User: The target is the molybdopterin synthase sulfur carrier subunit from Bacillota.

Target sequence: MAHIKYYGNMRELTGKNEEDFEALTLSGLIDIIGNKYGKAAKKAAKSSLIVADSEKVLAIRKVKLQSSSEVGFFPMCCGG

Starting nanobody, numbered sequentially: QVQLVESGGGSVQAGGSLRLSCAASGTTSRIFSYGWFRQAPGKEREGVAALIRAIGRTYYADSVKGRFTVSLDNAKNTVYLQMNSLKPEDTALYYCAANRFIPFGLLDPDSYDYWGQGTQVTVSA

Expert: Every structure here, and every rise, fall or tie in binding, is a computational estimate rather than a measurement.

User: Is binding enhanced by glutamine in place of the nanobody's Ile55?

Expert: No, predicted binding is diminished. Neither version of this CDR2 residue gives a reliable pose, so contacts cannot say why. The starting design remains the template.

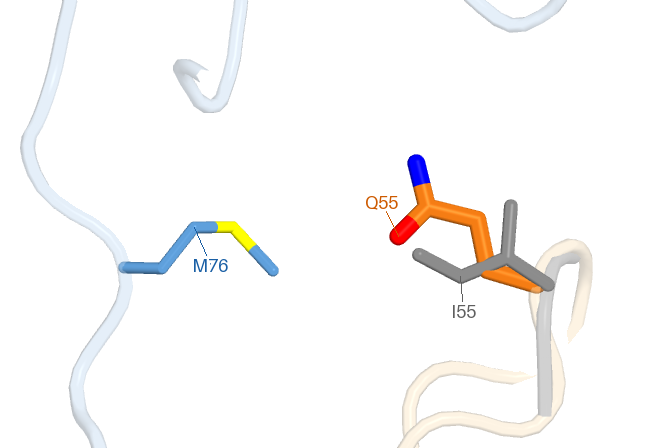
Glutamine in place of Ile55 near target Met76, with the old binder overlaid on the new pose (old side chain gray, new orange, target blue). These views use one predicted model apiece and draw its polar contacts as dashes; the text counts only contacts that most of the models share.

User: Is methionine in place of Leu106 a downgrade?

Expert: No, essentially a lateral move in the predictions. This CDR3 mutation leaves the pose uncertain, and the template stays.

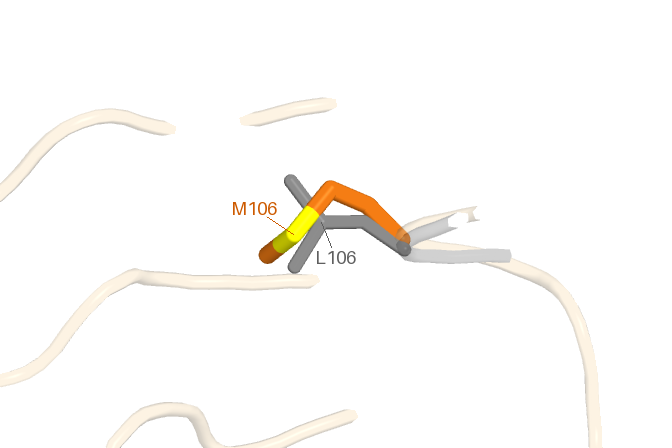
Methionine in place of Leu106, with no target residue close enough to draw.

User: Does leucine in place of Arg57, together with methionine in place of Leu106, gain or lose affinity?

Expert: It gains predicted affinity and becomes the template. A credible pose appears, with CDR2's Leu57 against target Phe74 and Cys78, and Met106 against target Tyr7. Since methionine alone was neutral, leucine seems to make the difference, probably because it suits that nonpolar patch better than charged arginine.

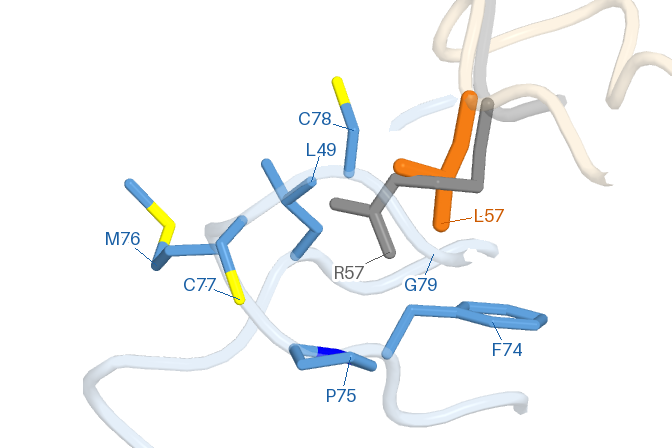
Leucine in place of Arg57, near target Leu49, Phe74 and Cys78.

User: Gain, loss or neutral: glycine in place of Ile102, with lysine in place of Pro103?

Expert: A large predicted loss. In the template's CDR3, Ile102 rests on target Lys5 and Glu70 and forms backbone hydrogen bonds with both, while Pro103 forms one with target Tyr7. The variant has no dependable pose. Trading branched and ring-shaped residues for flexible ones may loosen this stretch.

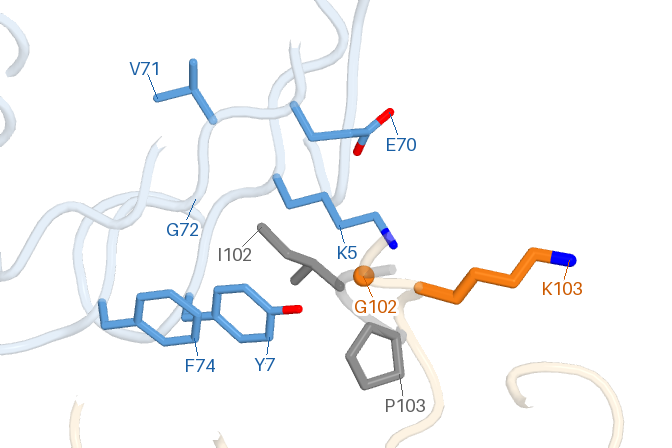
Glycine in place of Ile102 and lysine in place of Pro103, near target Lys5, Tyr7 and Glu70.

User: Does lysine in place of both Leu57 and Pro103 reduce affinity?

Expert: Yes, predicted affinity falls sharply, and the pose becomes uncertain. Position 57 is positively charged again where leucine met target Phe74 and Cys78, and the proline beside target Tyr7 is gone. Either could be responsible.

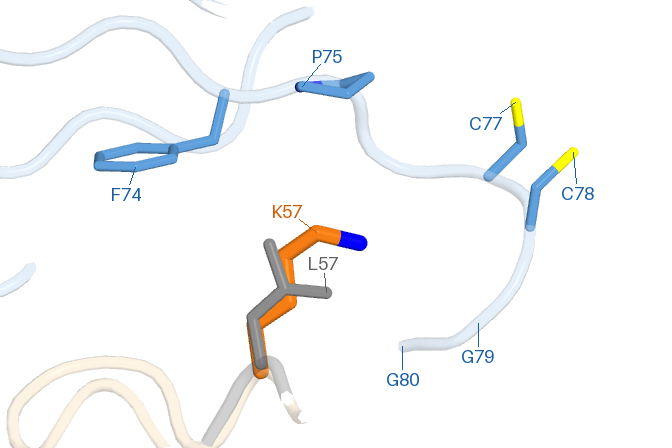
Lysine in place of Leu57, near target Phe74 and Cys78.

User: Is binding enhanced by tryptophan in place of Phe101 and leucine in place of Pro103?

Expert: No, it is greatly diminished in the model, with no convincing pose. CDR3's Phe101 lay against target Glu70. A larger ring may crowd that spot, or leucine may fail to hold the backbone toward target Tyr7 as proline does.

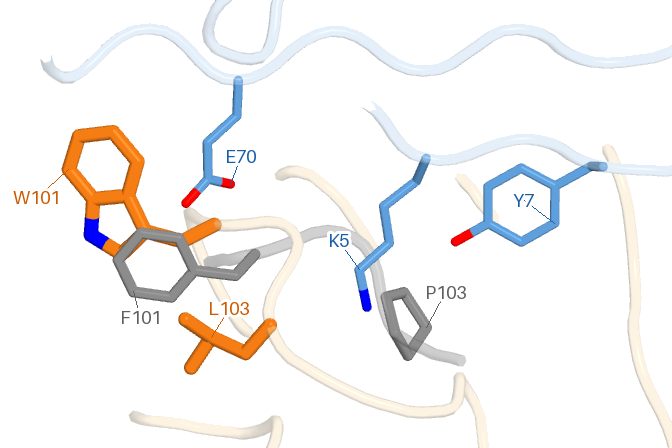
Tryptophan in place of Phe101 and leucine in place of Pro103, near target Lys5, Tyr7 and Glu70.

User: Should leucine in place of both Ile31 and Ile52 count as a downgrade?

Expert: Yes, a steep predicted downgrade, leaving the docking unresolved. Ile31 in CDR1 only grazed target Ser54, while Ile52 in CDR2 sat on target Phe74. Leucine is just as hydrophobic but branches differently, so shape may matter at one or both sites.

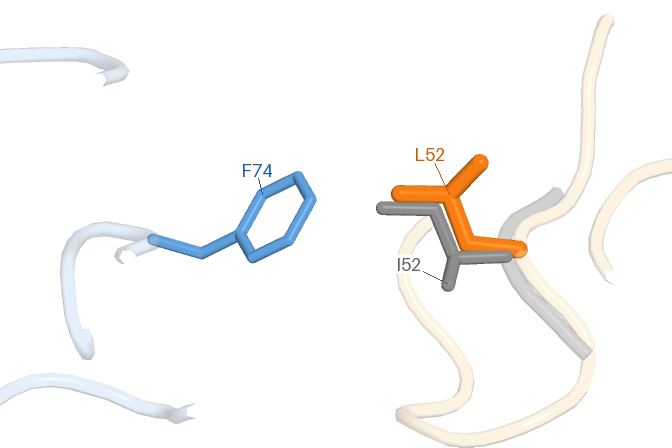
Leucine in place of Ile52, beside target Phe74.

User: Does lysine in place of both Arg53 and Phe101 gain or lose affinity?

Expert: It loses predicted affinity, and the pose is unreliable. CDR2's Arg53 formed a salt bridge with target Glu55 and a hydrogen bond to the backbone of target Ser54. Lysine keeps the charge but may not manage both without arginine's forked tip. The ring against target Glu70 also goes, so the cause is unclear.

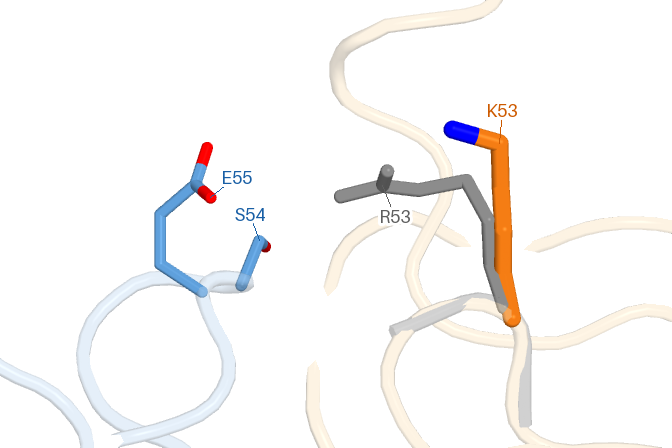
Lysine in place of Arg53, near target Ser54 and Glu55.

User: How would you label lysine in place of Phe32?

Expert: A large computed loss, from a single mutation. This CDR1 ring nestled against target Val51 and Phe74, and with lysine no trustworthy pose remains. That hydrophobic surface probably offers nothing to compensate for covering a charge.

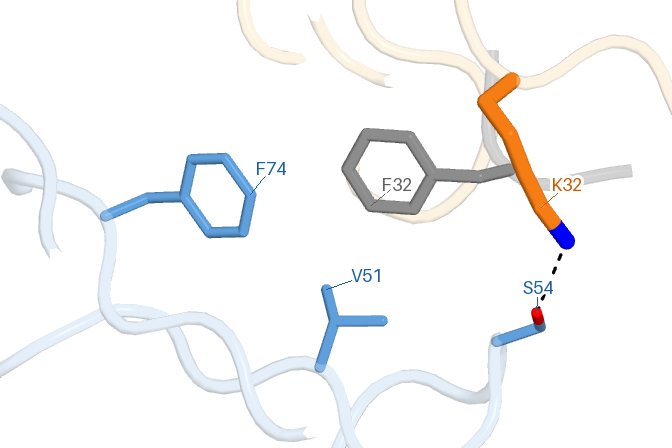
Lysine in place of Phe32, near target Val51, Ser54 and Phe74.

User: Does leucine in place of both Ile52 and Ile55 reduce affinity?

Expert: Yes, modelled affinity drops steeply, with no settled pose. Both isoleucines touched target Phe74, and Ile55 also reached target Leu49, Val51 and Lys56. Hydrophobicity alone appears insufficient, though either swap could be the poor fit.

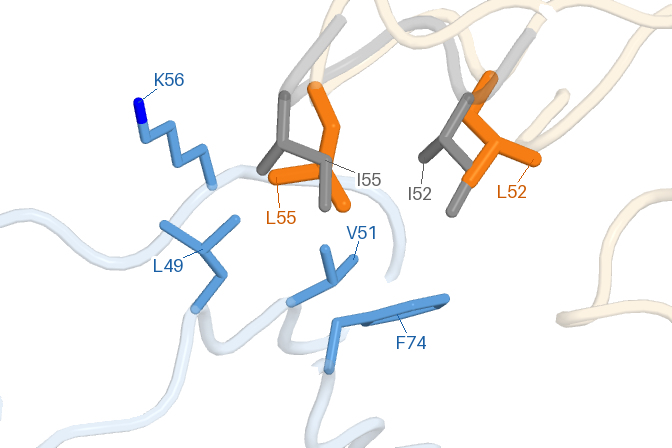
Leucine in place of Ile52 and Ile55, near target Leu49, Val51, Lys56 and Phe74.

User: Is binding enhanced by methionine in place of Arg53 and serine in place of Thr58?

Expert: No, predicted binding is diminished and the pose doubtful. Methionine cannot reproduce arginine's polar bonds to target Ser54 and Glu55. CDR2's Thr58 only skimmed target Gly79 and Gly80, making arginine's removal the likelier, though unproven, cause.

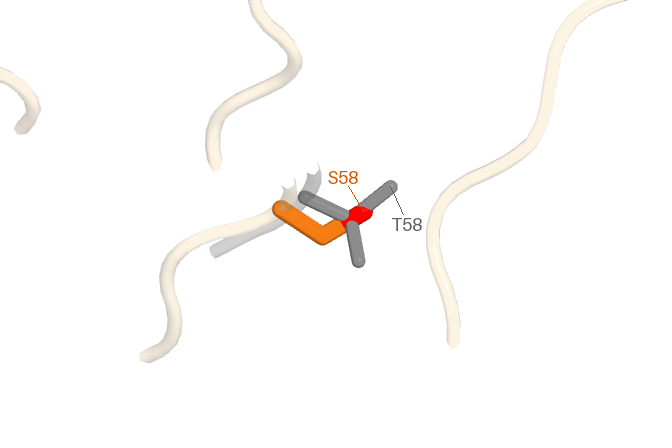
Serine in place of Thr58, with no target residue near enough to show.

User: Is alanine in place of Ile55, with asparagine in place of Gly105, a downgrade?

Expert: Yes, a predicted downgrade, without a clear pose. Alanine is probably too short to span target Leu49, Val51, Lys56 and Phe74. CDR3's Gly105 just brushed target Tyr7, and its replacement's share in the result is unknown.

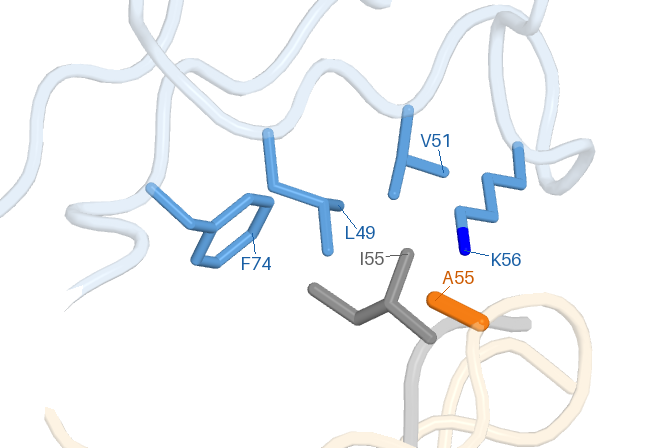
Alanine in place of Ile55, near target Leu49, Val51, Lys56 and Phe74.

User: Does arginine in place of both Ile52 and Pro103 gain or lose affinity?

Expert: It loses much predicted affinity, and no firm pose emerges. One charge replaces a hydrophobic contact with target Phe74, and the other replaces the proline bonded to target Tyr7, near the positive target Lys5. Both are plausible mismatches.

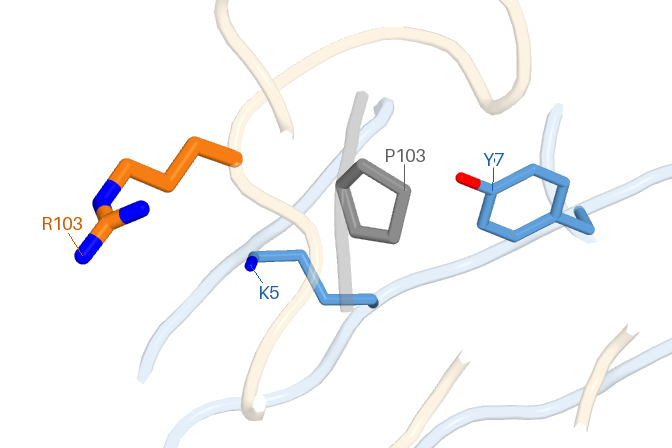
Arginine in place of Pro103, overlaid on the template's pose near target Lys5 and Tyr7.

User: Gain, loss or neutral: asparagine in place of Phe101, with aspartate in place of Gly105?

Expert: A large predicted gain, and this becomes the template. Asn101 only grazes target Glu70, where phenylalanine leaned on it, and Asp105 brushes target Tyr7 as glycine did. The nanobody's Lys65 also loses contact with target Gly80. These contacts don't explain the gain, and neither mutation can be credited alone.

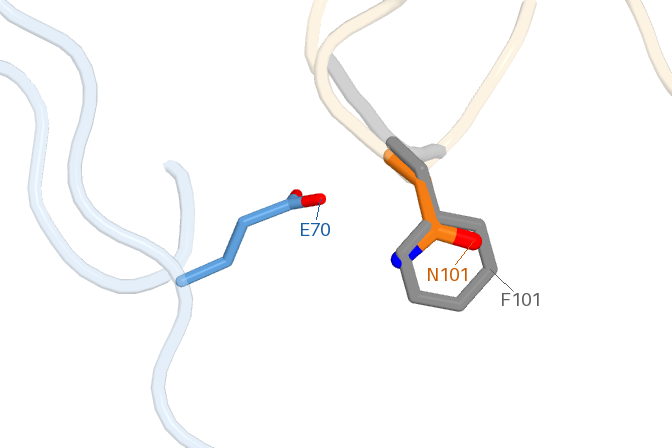
Asparagine in place of Phe101, beside target Glu70.

User: Does isoleucine in place of Phe104 reduce affinity?

Expert: No, predicted affinity rises greatly, and this is the new template. The CDR3 residue keeps its backbone hydrogen bonds to target Tyr7 and Arg11 and its contact with target Asn17, and now also meets target Lys5 and Glu18. A compact, branched side chain seems to sit among them better than a flat ring.

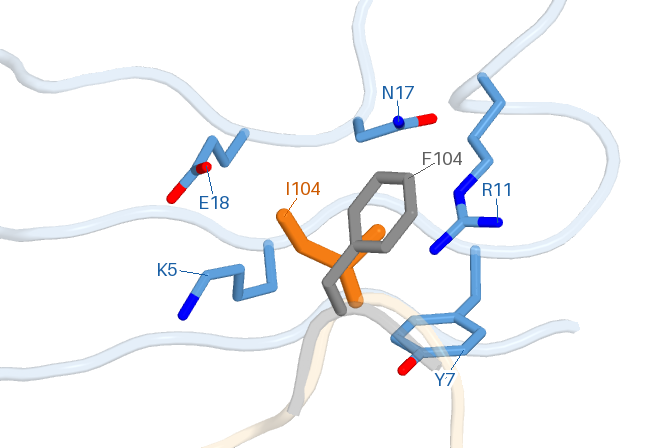
Isoleucine in place of Phe104, near target Lys5, Tyr7, Arg11, Asn17 and Glu18.

User: Is binding enhanced by valine in place of Ile55 and glycine in place of Pro103?

Expert: No, computed binding is greatly diminished. The shorter valine keeps target Val51 and Lys56 but loses target Leu49 and Phe74. Gly103 retains the backbone bond to target Tyr7, though it may loosen the loop. New contacts, Leu57 with target Leu49 and hydrogen-bonded Asn101 with target Glu70, don't compensate.

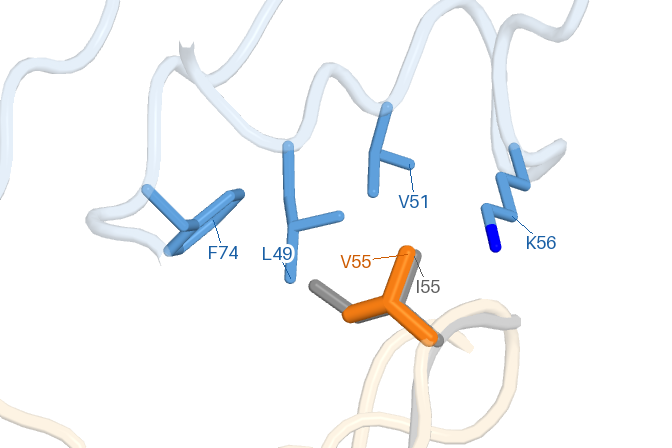
Valine in place of Ile55, near target Leu49, Val51, Lys56 and Phe74.

User: Is asparagine in place of Ile102 a downgrade?

Expert: Yes, a large one in the predictions. Asparagine keeps the contact and backbone bond with target Lys5, but loses the bond to target Glu70 and the packing against Glu70 and Val71. The nanobody's Ile104 also loses its bond to target Tyr7, although Met106 picks up target Phe74. Isoleucine's nonpolar bulk probably seats the loop so its backbone bonds can form.

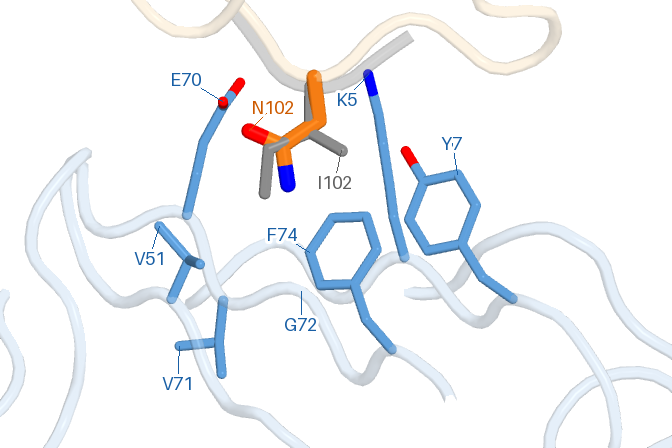
Asparagine in place of Ile102, near target Lys5, Tyr7, Glu70 and Val71.

User: Which design is best overall, and what does this target want?

Expert: The template carrying Leu57, Asn101, Ile104, Asp105 and Met106 is predicted to bind far better than the start, with a confidently modelled interface.

Its sequence: QVQLVESGGGSVQAGGSLRLSCAASGTTSRIFSYGWFRQAPGKEREGVAALIRAIGLTYYADSVKGRFTVSLDNAKNTVYLQMNSLKPEDTALYYCAANRNIPIDMLDPDSYDYWGQGTQVTVSA

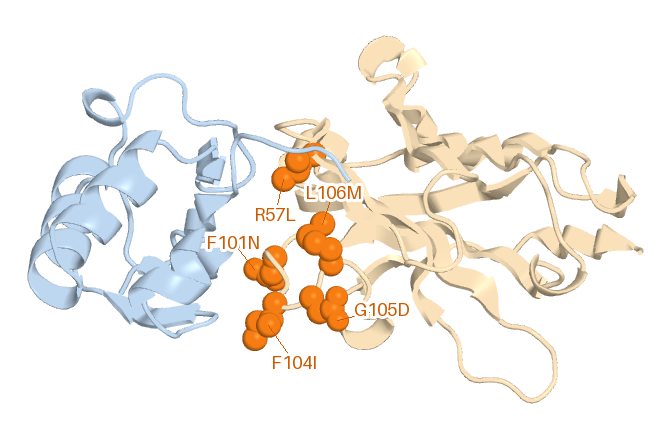
The final complex, target pale blue and nanobody pale orange, with side chains that differ from the start as orange spheres.

The predictions favor hydrophobic cover for the target's Leu49, Val51 and Phe74, supplied by the nanobody's Phe32, Ile52, Ile55 and Leu57. Beside that patch, they favor Arg53 pairing with target Ser54 and Glu55.

In CDR3, they favor Ile102, Pro103 and Ile104, whose backbone bonds to target Lys5, Tyr7, Arg11 and Glu70 while the branched side chains pack alongside. Met106 rests on target Tyr7. The small polar Asn101 and Asp105 are favored as a pair, despite little direct contact.

They argue against charges on the hydrophobic patch, a polar residue at 102, and shortening or reshaping the CDR2 isoleucines. Every variant lacking Ile52, Arg53 or Pro103 also fares worse, though each carries a second mutation, so those preferences are less certain.